# Fitting a minibinder to a fungal cystatin domain

How can a helical protein cover aromatic side chains without stranding the charged and polar groups between them? That is the problem posed by this site, a patch of strands and loops on a cystatin domain-containing protein from Mucoromycota.

Target sequence: MSDAQNNNMGPVRPADDEAKAVFHEVKQAVVDKLKHNDNVHDLHLLDDLKVIDTYKLVEYATEEVAYGINYFGKIEVDDDKYIHVRCHKSNDNQIDFYSILTEGTAIWSREEPLKYFID

Starting minibinder, 83 residues: SREFTQRILREIDEARYYMGKRFVKLLERKRRTGEVDREEARRLKALYEEQRAFREELRRQGLRHERLEEFLREIEEVIAILQ

A model of the two together, with the target as the first chain:
């Protein structure tokens, strides 16, 4: 609660074309992270073809930081299955994957709101 | 004071992620091409040295947190590599 209140994340907004392009650019890094960090058990819940076929940004928020802009995205990866991804667009327009919200699981339901996170 | 600490930890994480990505890209390019981008190495080293100064000042002011110490350790490791 206090951590969320001590950040500069802006309002959560519906996906738009700019945000979709940003999160699309980091898609491969996101998929690689899910396979590496989840010890494959969570990946049994996601068909590899469905994960590849479904990667739909639903909503996002931004945070201006010293070296660019952080993007936080809620991404549908299967029916009622979402991941929350943080990436960064630098002042020279380089886009990099940063982290996936993991608190016991990386897979969240539709009801889990997109919030500020670091890891 | 809790708010201050959390803001500082966020600034540390932001710096770690940004500089870390540049460092990894530098190493990947060296592995792929056999050559070090020396100008990027110099610029990146300068960023790490700047962060060291900022974060050592926080320690002198009394901030105690494992994430601060982890970052200072990482900074020293990267600076040594970039020499």
């Amino acid at each position: 609660m206090s951590d969320a209140q001590n950040n500069n994340m802006g309002p959560v907004r519906p996906a738009d074309d700019e945000a979709k392009a940003v999160f699309h650019e980091v898609k491969q890094a996101v998929v690689d992270k899910l396979k590496h960090n989840d010890n494959v058990h969570d990946l049994h819940l996601l068909d590899d073809l469905k994960v590849i076929d479904t990667y739909k940004l639903v909503e996002y928020a931004t945070e201006e930081v010293a070296y660019g802009i952080n993007y936080f995205g809620k991404i549908e990866v299967d029916d009622d299955k979402y991941i929350h991804v943080r990436c960064h667009k630098s002042n020279d327009n380089q886009i990099d994957f940063y982290s996936i919200l993991t608190e016991g699981t990386a897979i969240w339901s539709r009801e889990e709101p997109l919030k500020y996170f670091i890891d | 004071s809790r708010e201050f600490t959390q803001r500082i930890l966020r600034e540390i994480d932001e710096a770690r992620y940004y500089m870390g990505k540049r460092f990894v890209k530098l190493l990947e390019r060296k592995r792929r091409t056999g050559e070090v981008d020396r100008e990027e190495a110099r610029r990146l080293k300068a960023l790490y040295e700047e962060q060291r100064a900022f974060r050592e000042e926080l320690r002198r002011q009394g901030l105690r947190h494992e994430r601060l110490e982890e970052f200072l350790r990482e900074i020293e490791e990267v600076i040594a590599i970039l020499q």

All structures and outcomes here are computed rather than measured, so every verdict on binding is a prediction.

The binder's first helix lies along the target, from N6 and Y116 to H88, D96 and Y98, while its second reaches target Y67. Each candidate carries mutations to the template, the best design so far, and is compared with it.

## 1. M19L

Binder M19 has no steady target contact. What does leucine do here?

Prediction: The mutation is predicted to be harmless, and the template stays. L19 only grazes target Y67, and binder R10 loses its hydrogen bond to target Y116. In this pose, position 19 seems to contribute little.

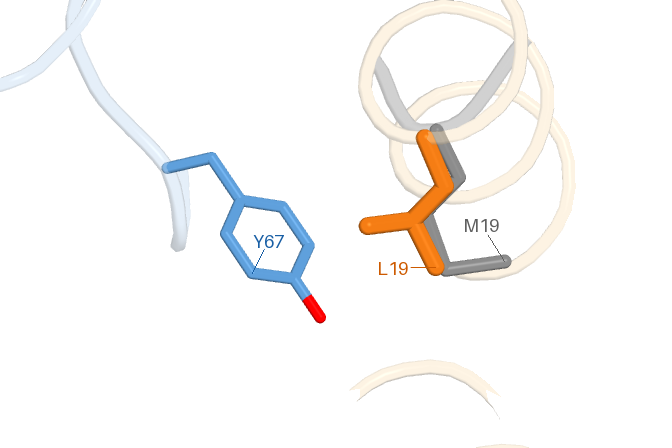
M19L beside target Y67, with the old side chain gray, the new one orange and target residues blue. The close-ups each come from a single predicted structure, whose polar contacts are dashed; some don't hold up in repeat predictions, and the text doesn't count them.

## 2. Q6A+Y18V

Binder Q6 brushes target D3 and N6. Binder Y18 packs against target Y67 and H88 and makes a backbone hydrogen bond to target Y98. What follows when both shrink?

Prediction: The candidate ranks far worse, with no reliable pose. Losing the ring at 18 is the likelier cause, since Q6 touches so little, but the pair cannot be separated.

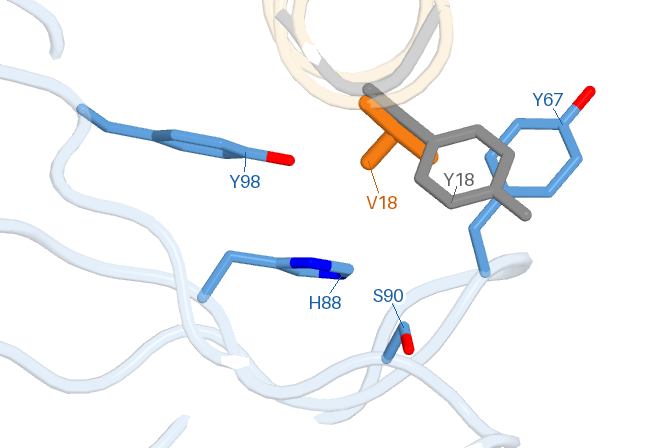
Y18V with target Y67, H88, S90 and Y98.

## 3. Y18F

Binder Y18 rests against target Y67 and H88. What happens if it loses its hydroxyl?

Prediction: The candidate scores far above the template and replaces it. The pose shifts, and F18 packs against target Y67, H88, D96 and Y98. Binder E14 also moves away from the like charge of target E63. The ring probably settles better without a hydroxyl that is costly to bury.

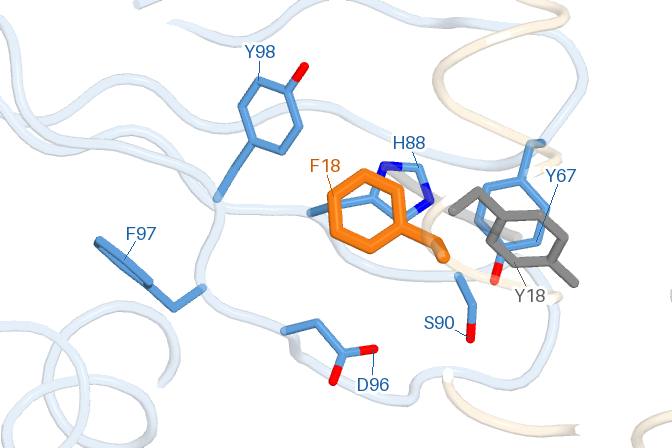
Y18F among target Y67, H88, D96 and Y98.

## 4. F54Y

Binder F54, on the second helix, packs against target A66. How does adding a hydroxyl compare?

Prediction: It is expected to hurt badly, and no convincing complex emerges. The hydroxyl may be hard to accommodate in these surroundings, though the contacts do not show why.

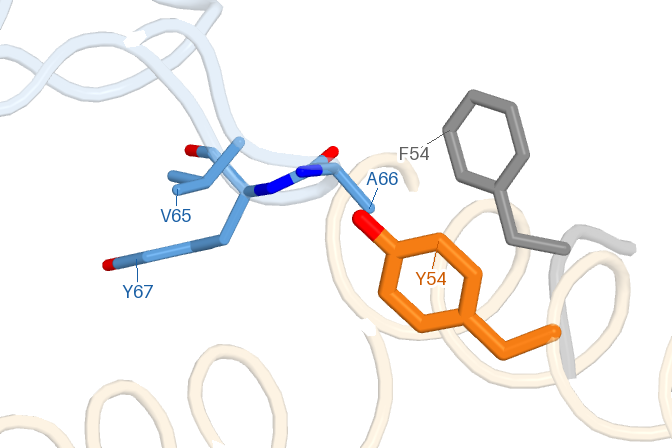
F54Y near target V65, A66 and Y67.

## 5. F54V

What if binder F54, lying on target A66, becomes a small branched residue?

Prediction: The candidate underperforms in silico. V54 makes no steady target contact, and the pose shifts, costing binder R10 its hydrogen bonds to target D3 and Y116. Valine is probably too short to reach the loop.

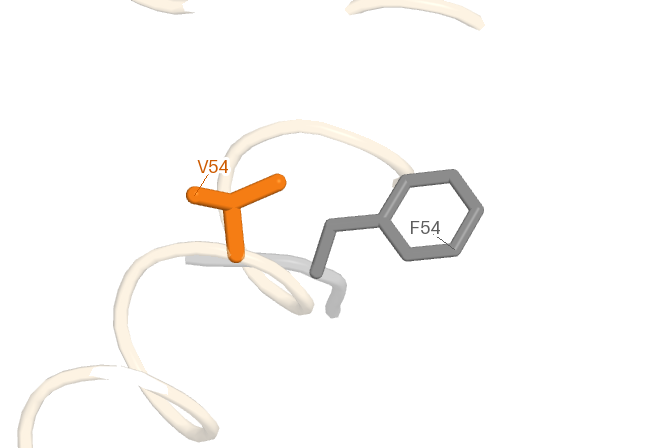
Close-up of F54V, with no target residues drawn.

## 6. M19L

In the template carrying F18, binder M19 packs against target Y67. How does leucine fare in this setting?

Prediction: It now ranks far worse. L19 has no steady contact, and the shifted pose returns binder E14 to the vicinity of target E63. Flexible methionine apparently reaches the ring where branched leucine cannot, a difference that matters once the template has this contact to lose.

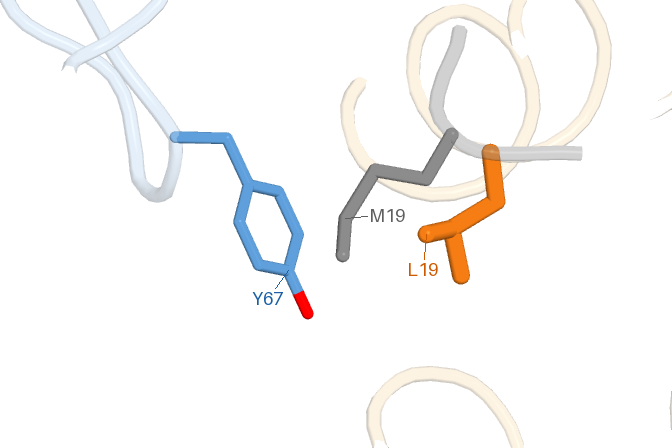
M19L next to target Y67.

## 7. A15I

Binder A15 also packs against target Y67. What does a larger hydrophobic group do?

Prediction: The mutation is predicted to be very harmful. I15 holds no steady contact, the pose moves, and binder R10 loses contacts with target D3 and Y116. The space probably fits a methyl group but little more.

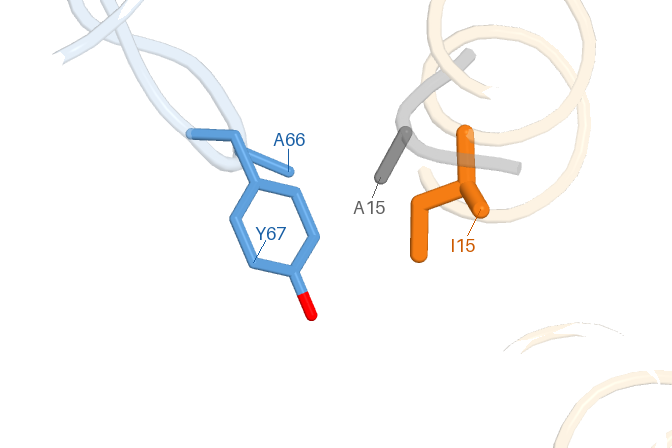
A15I beside target A66 and Y67.

## 8. F54K

What happens when lysine replaces the ring of binder F54 on target A66?

Prediction: The candidate scores far below the template and has no dependable pose. A flexible, charged chain is presumably a poor substitute for a broad ring over the alanine's methyl group.

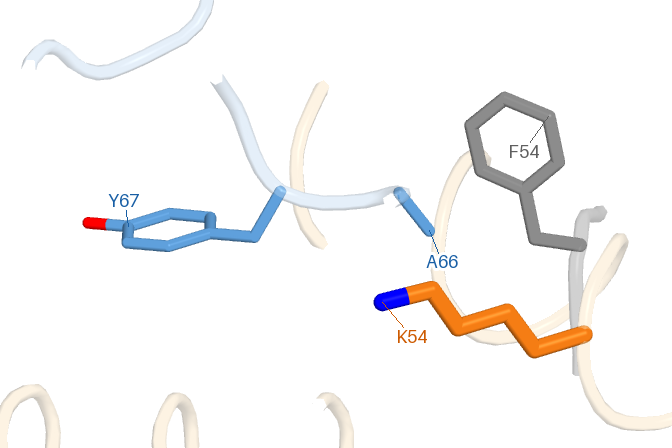
F54K near target A66 and Y67.

## 9. F18H

Binder F18 contacts target Y67, H88, D96 and Y98. How does a different aromatic ring compare?

Prediction: Histidine is expected to hurt greatly, leaving the binder's placement uncertain. Its ring is smaller and polar, so aromaticity alone seems insufficient here.

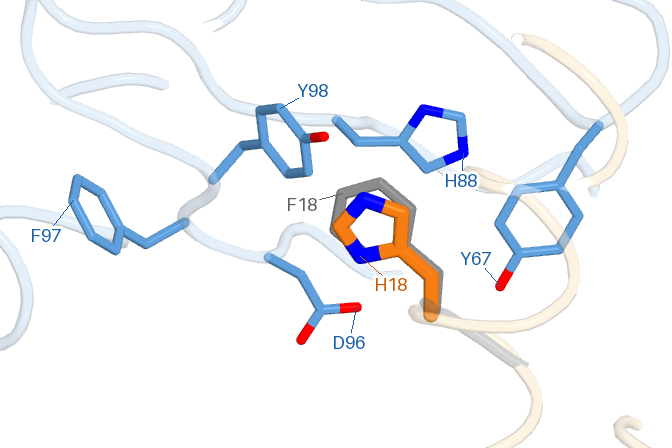
F18H among target Y67, H88, D96 and Y98.

## 10. F54Y+R55G

Binder F54 packs against target A66, which neighboring R55 only skims. What comes of changing both?

Prediction: The pair outperforms the template in silico and is carried forward. Y54 packs against target A66, while G55 has no steady contact. Since F54Y alone ranks far worse, R55G makes the difference when tyrosine is present, perhaps by giving the ring room or loosening the helix. Without R55G alone, it is unclear whether the hydroxyl adds anything.

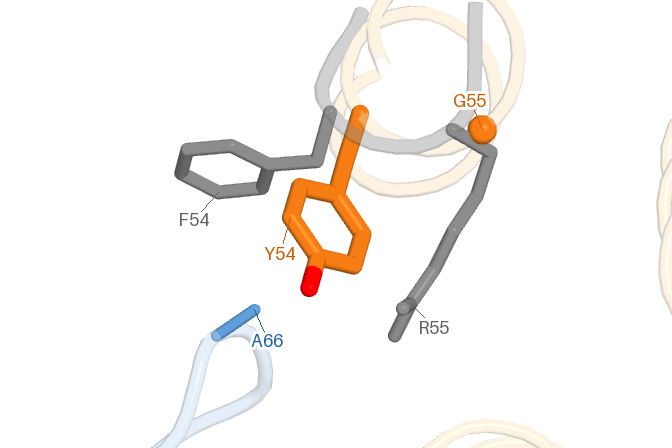
F54Y+R55G beside target A66.

## 11. E50V

Binder E50 forms a hydrogen bond with target N91. What does a nonpolar replacement do?

Prediction: The candidate ranks worse. V50 makes only glancing contact with target A66 and N91. Valine cannot accept a hydrogen bond and apparently offers too little packing to compensate.

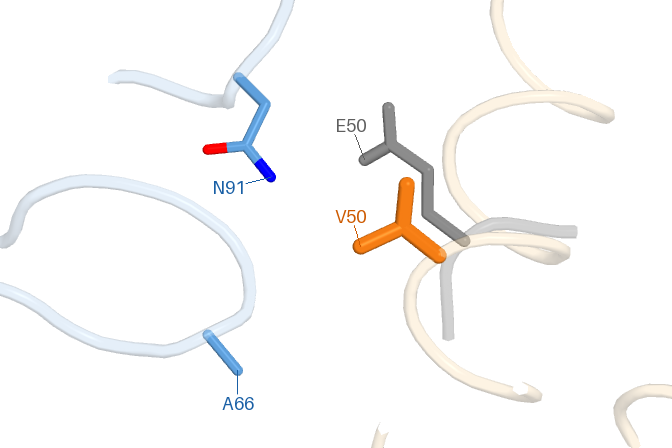
E50V with target A66 and N91.

## 12. F18Q

Binder F18 sits among target Y67, H88, D96 and Y98. How does an amide fare with these neighbors?

Prediction: It underperforms by a wide margin in silico, without a credible pose. Although the neighbors carry polar groups, they seem to favor a flat nonpolar face over a hydrogen-bonding partner.

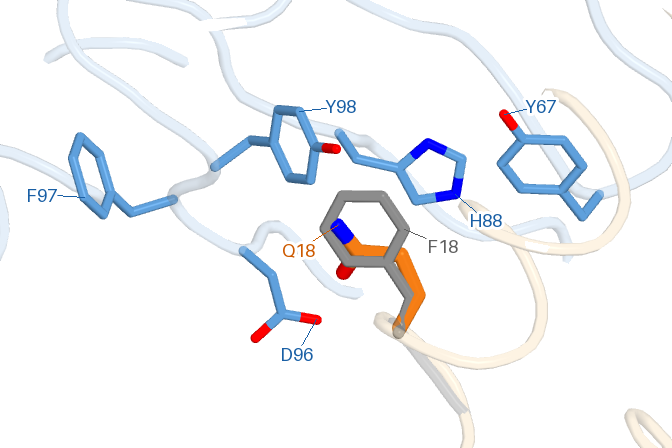
F18Q with target Y67, H88, D96 and Y98.

## 13. R22T

Binder R22 makes a salt bridge with target D92, and both packs against and hydrogen bonds to target Q94. What is the effect of threonine?

Prediction: The mutation is predicted to be severely harmful, and the pose becomes unreliable. Threonine has neither the charge nor the reach of arginine, both probably needed at this acidic loop.

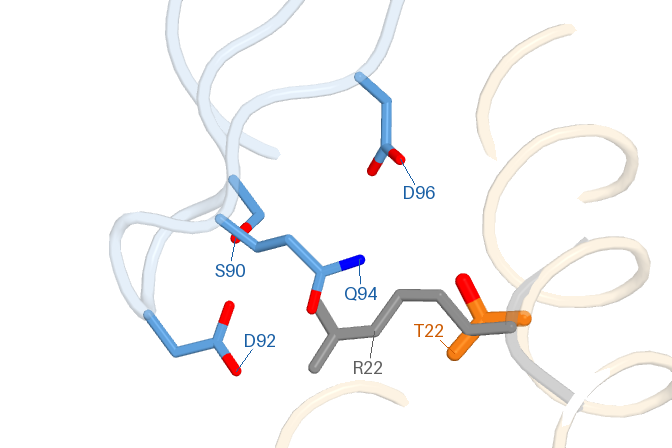
R22T near target S90, D92, Q94 and D96.

## 14. E40I

Binder E40 has only a light touch on target Q94. What does isoleucine change?

Prediction: The candidate scores far below the template. I40 has no steady contact, and hydrogen bonds vanish from binder R22 to target Q94 and from binder R43 to the backbone of target D92. E40 may help position these arginines, as its own contact hardly explains the drop.

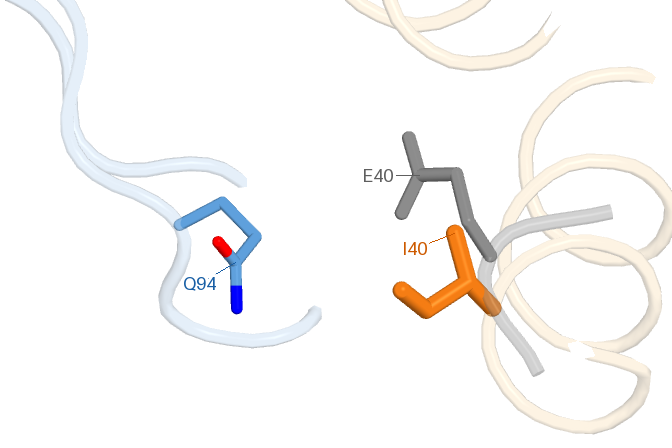
E40I near target Q94.

## 15. E11K

Binder E11 packs against target V65 and Y67, close to the like charge of target E63. What does reversing its charge do?

Prediction: It is expected to hurt considerably. K11 does form a salt bridge with target E63 and packs against target I118, but the pose shifts and binder E3 and R10 lose hydrogen bonds to the target's N-terminal segment. The new pairing seems to come at the expense of the wider fit.

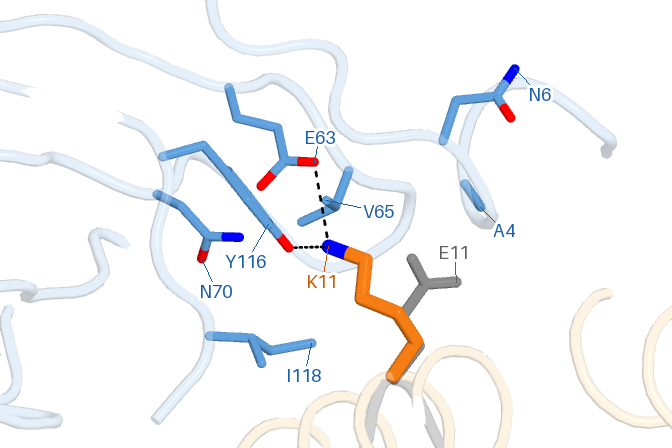
E11K among target N6, E63, V65 and I118.

## 16. L47A

Binder L47 packs against target N91 and D92. What follows from trimming it to a methyl group?

Prediction: The mutation is predicted to be helpful, and this candidate becomes the template. A47 packs against target Y67, as does binder M19, and binder E11 gains a hydrogen bond to the backbone of target A66. Removing a bulky hydrophobic group from the polar loop probably lets the helices settle around Y67.

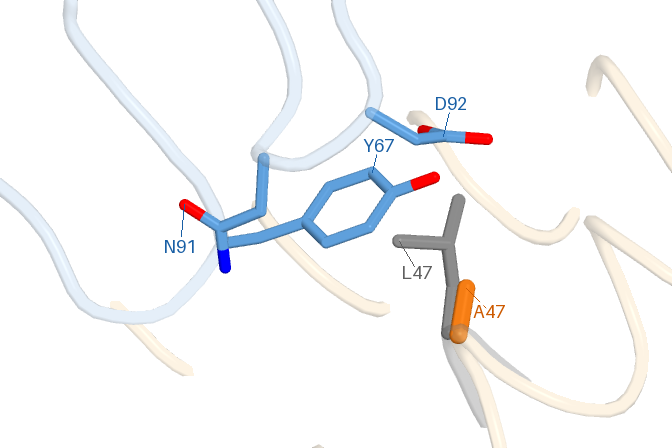
L47A with target Y67, N91 and D92.

## 17. E3Q+F18N

Binder E3 packs against target N6 and makes a backbone hydrogen bond to it, while binder F18 contacts target Y67, H88, D96 and Y98. What if both become amides?

Prediction: The candidate ranks far worse and finds no trustworthy pose. Glutamine could keep a backbone bond, so suspicion falls on F18N, although neither mutation is tested alone.

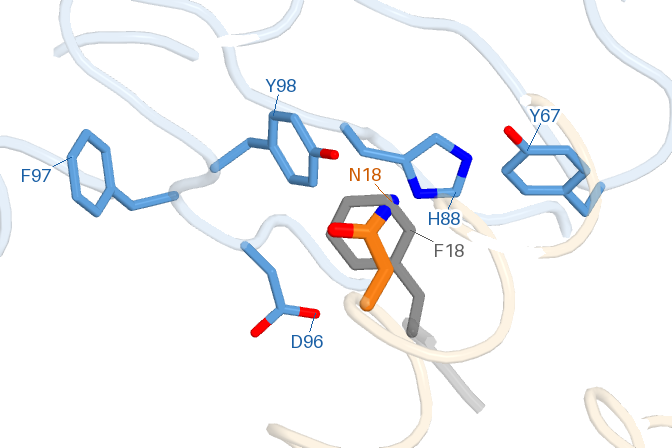
F18N among target Y67, H88, D96 and Y98.

## 18. Y17M+K21E

Binder Y17 packs against target Y98, and binder K21 brushes target D96 and F97. How does this double replacement fare?

Prediction: It scores far below the template, with no well-supported pose. The pair removes a ring from beside target Y98 and puts an acid near target D96. Either or both could be responsible.

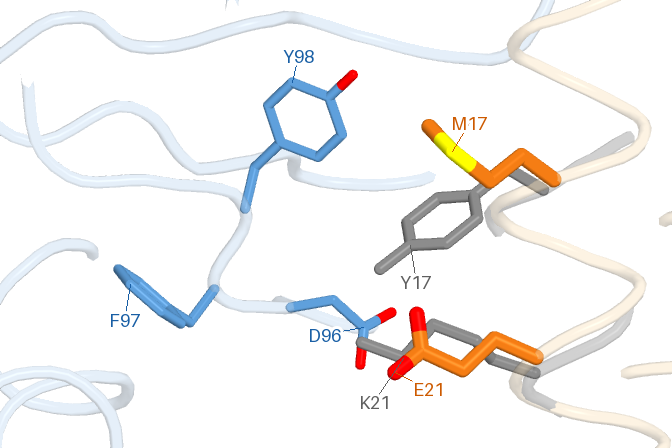
Y17M+K21E near target D96, F97 and Y98.

## 19. F18A

What happens if binder F18, against target Y67, H88, D96 and Y98, is cut back to alanine?

Prediction: The candidate heavily underperforms in silico and lacks a reliable pose. Alanine is nonpolar but presumably leaves the ring's space empty, suggesting that size matters along with hydrophobicity.

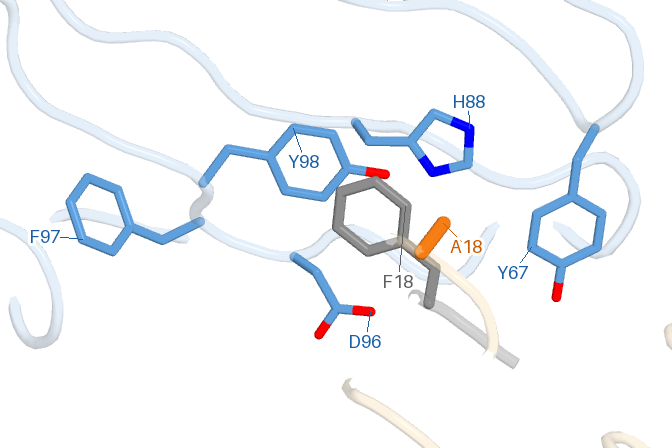
F18A with target Y67, H88, D96 and Y98.

## What this target wants from a binder

The best design is candidate 16, carrying Y18F+L47A+F54Y+R55G. It ranks far better than the start, and its interface is predicted with confidence.

Final sequence: SREFTQRILREIDEARYFMGKRFVKLLERKRRTGEVDREEARRLKAAYEEQRAYGEELRRQGLRHERLEEFLREIEEVIAILQ

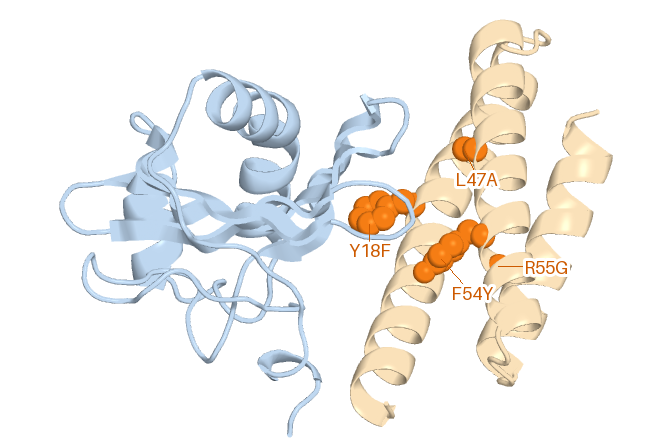
The final complex, with the target pale blue, the binder pale orange and side chains that differ from the start as orange spheres.

Above all, the predictions favor phenylalanine at binder position 18, set among target Y67, H88, D96 and Y98. Tyrosine ranks well below it, and every candidate with a smaller residue there loses a reliable pose.

Around target Y67, they favor close-fitting nonpolar groups: alanine at binder positions 15 and 47 and flexible methionine at 19. Over target A66, they favor a ring at binder position 54, with tyrosine succeeding only alongside G55.

The modelled rim is polar. Binder R22 and R43 pair with target D92, binder E50 hydrogen bonds to target N91, and binder E40 may support the arginines. Binder R7 and R10 hold the target's N-terminal segment and binder E14 pairs with target R86, though these three are never mutated.

The predictions argue against extra bulk at binder position 15, shortening R22, and hydrophobic replacements for E40 or E50. They also disfavor lysine at 11, whose salt bridge comes with a displaced pose and lost hydrogen bonds.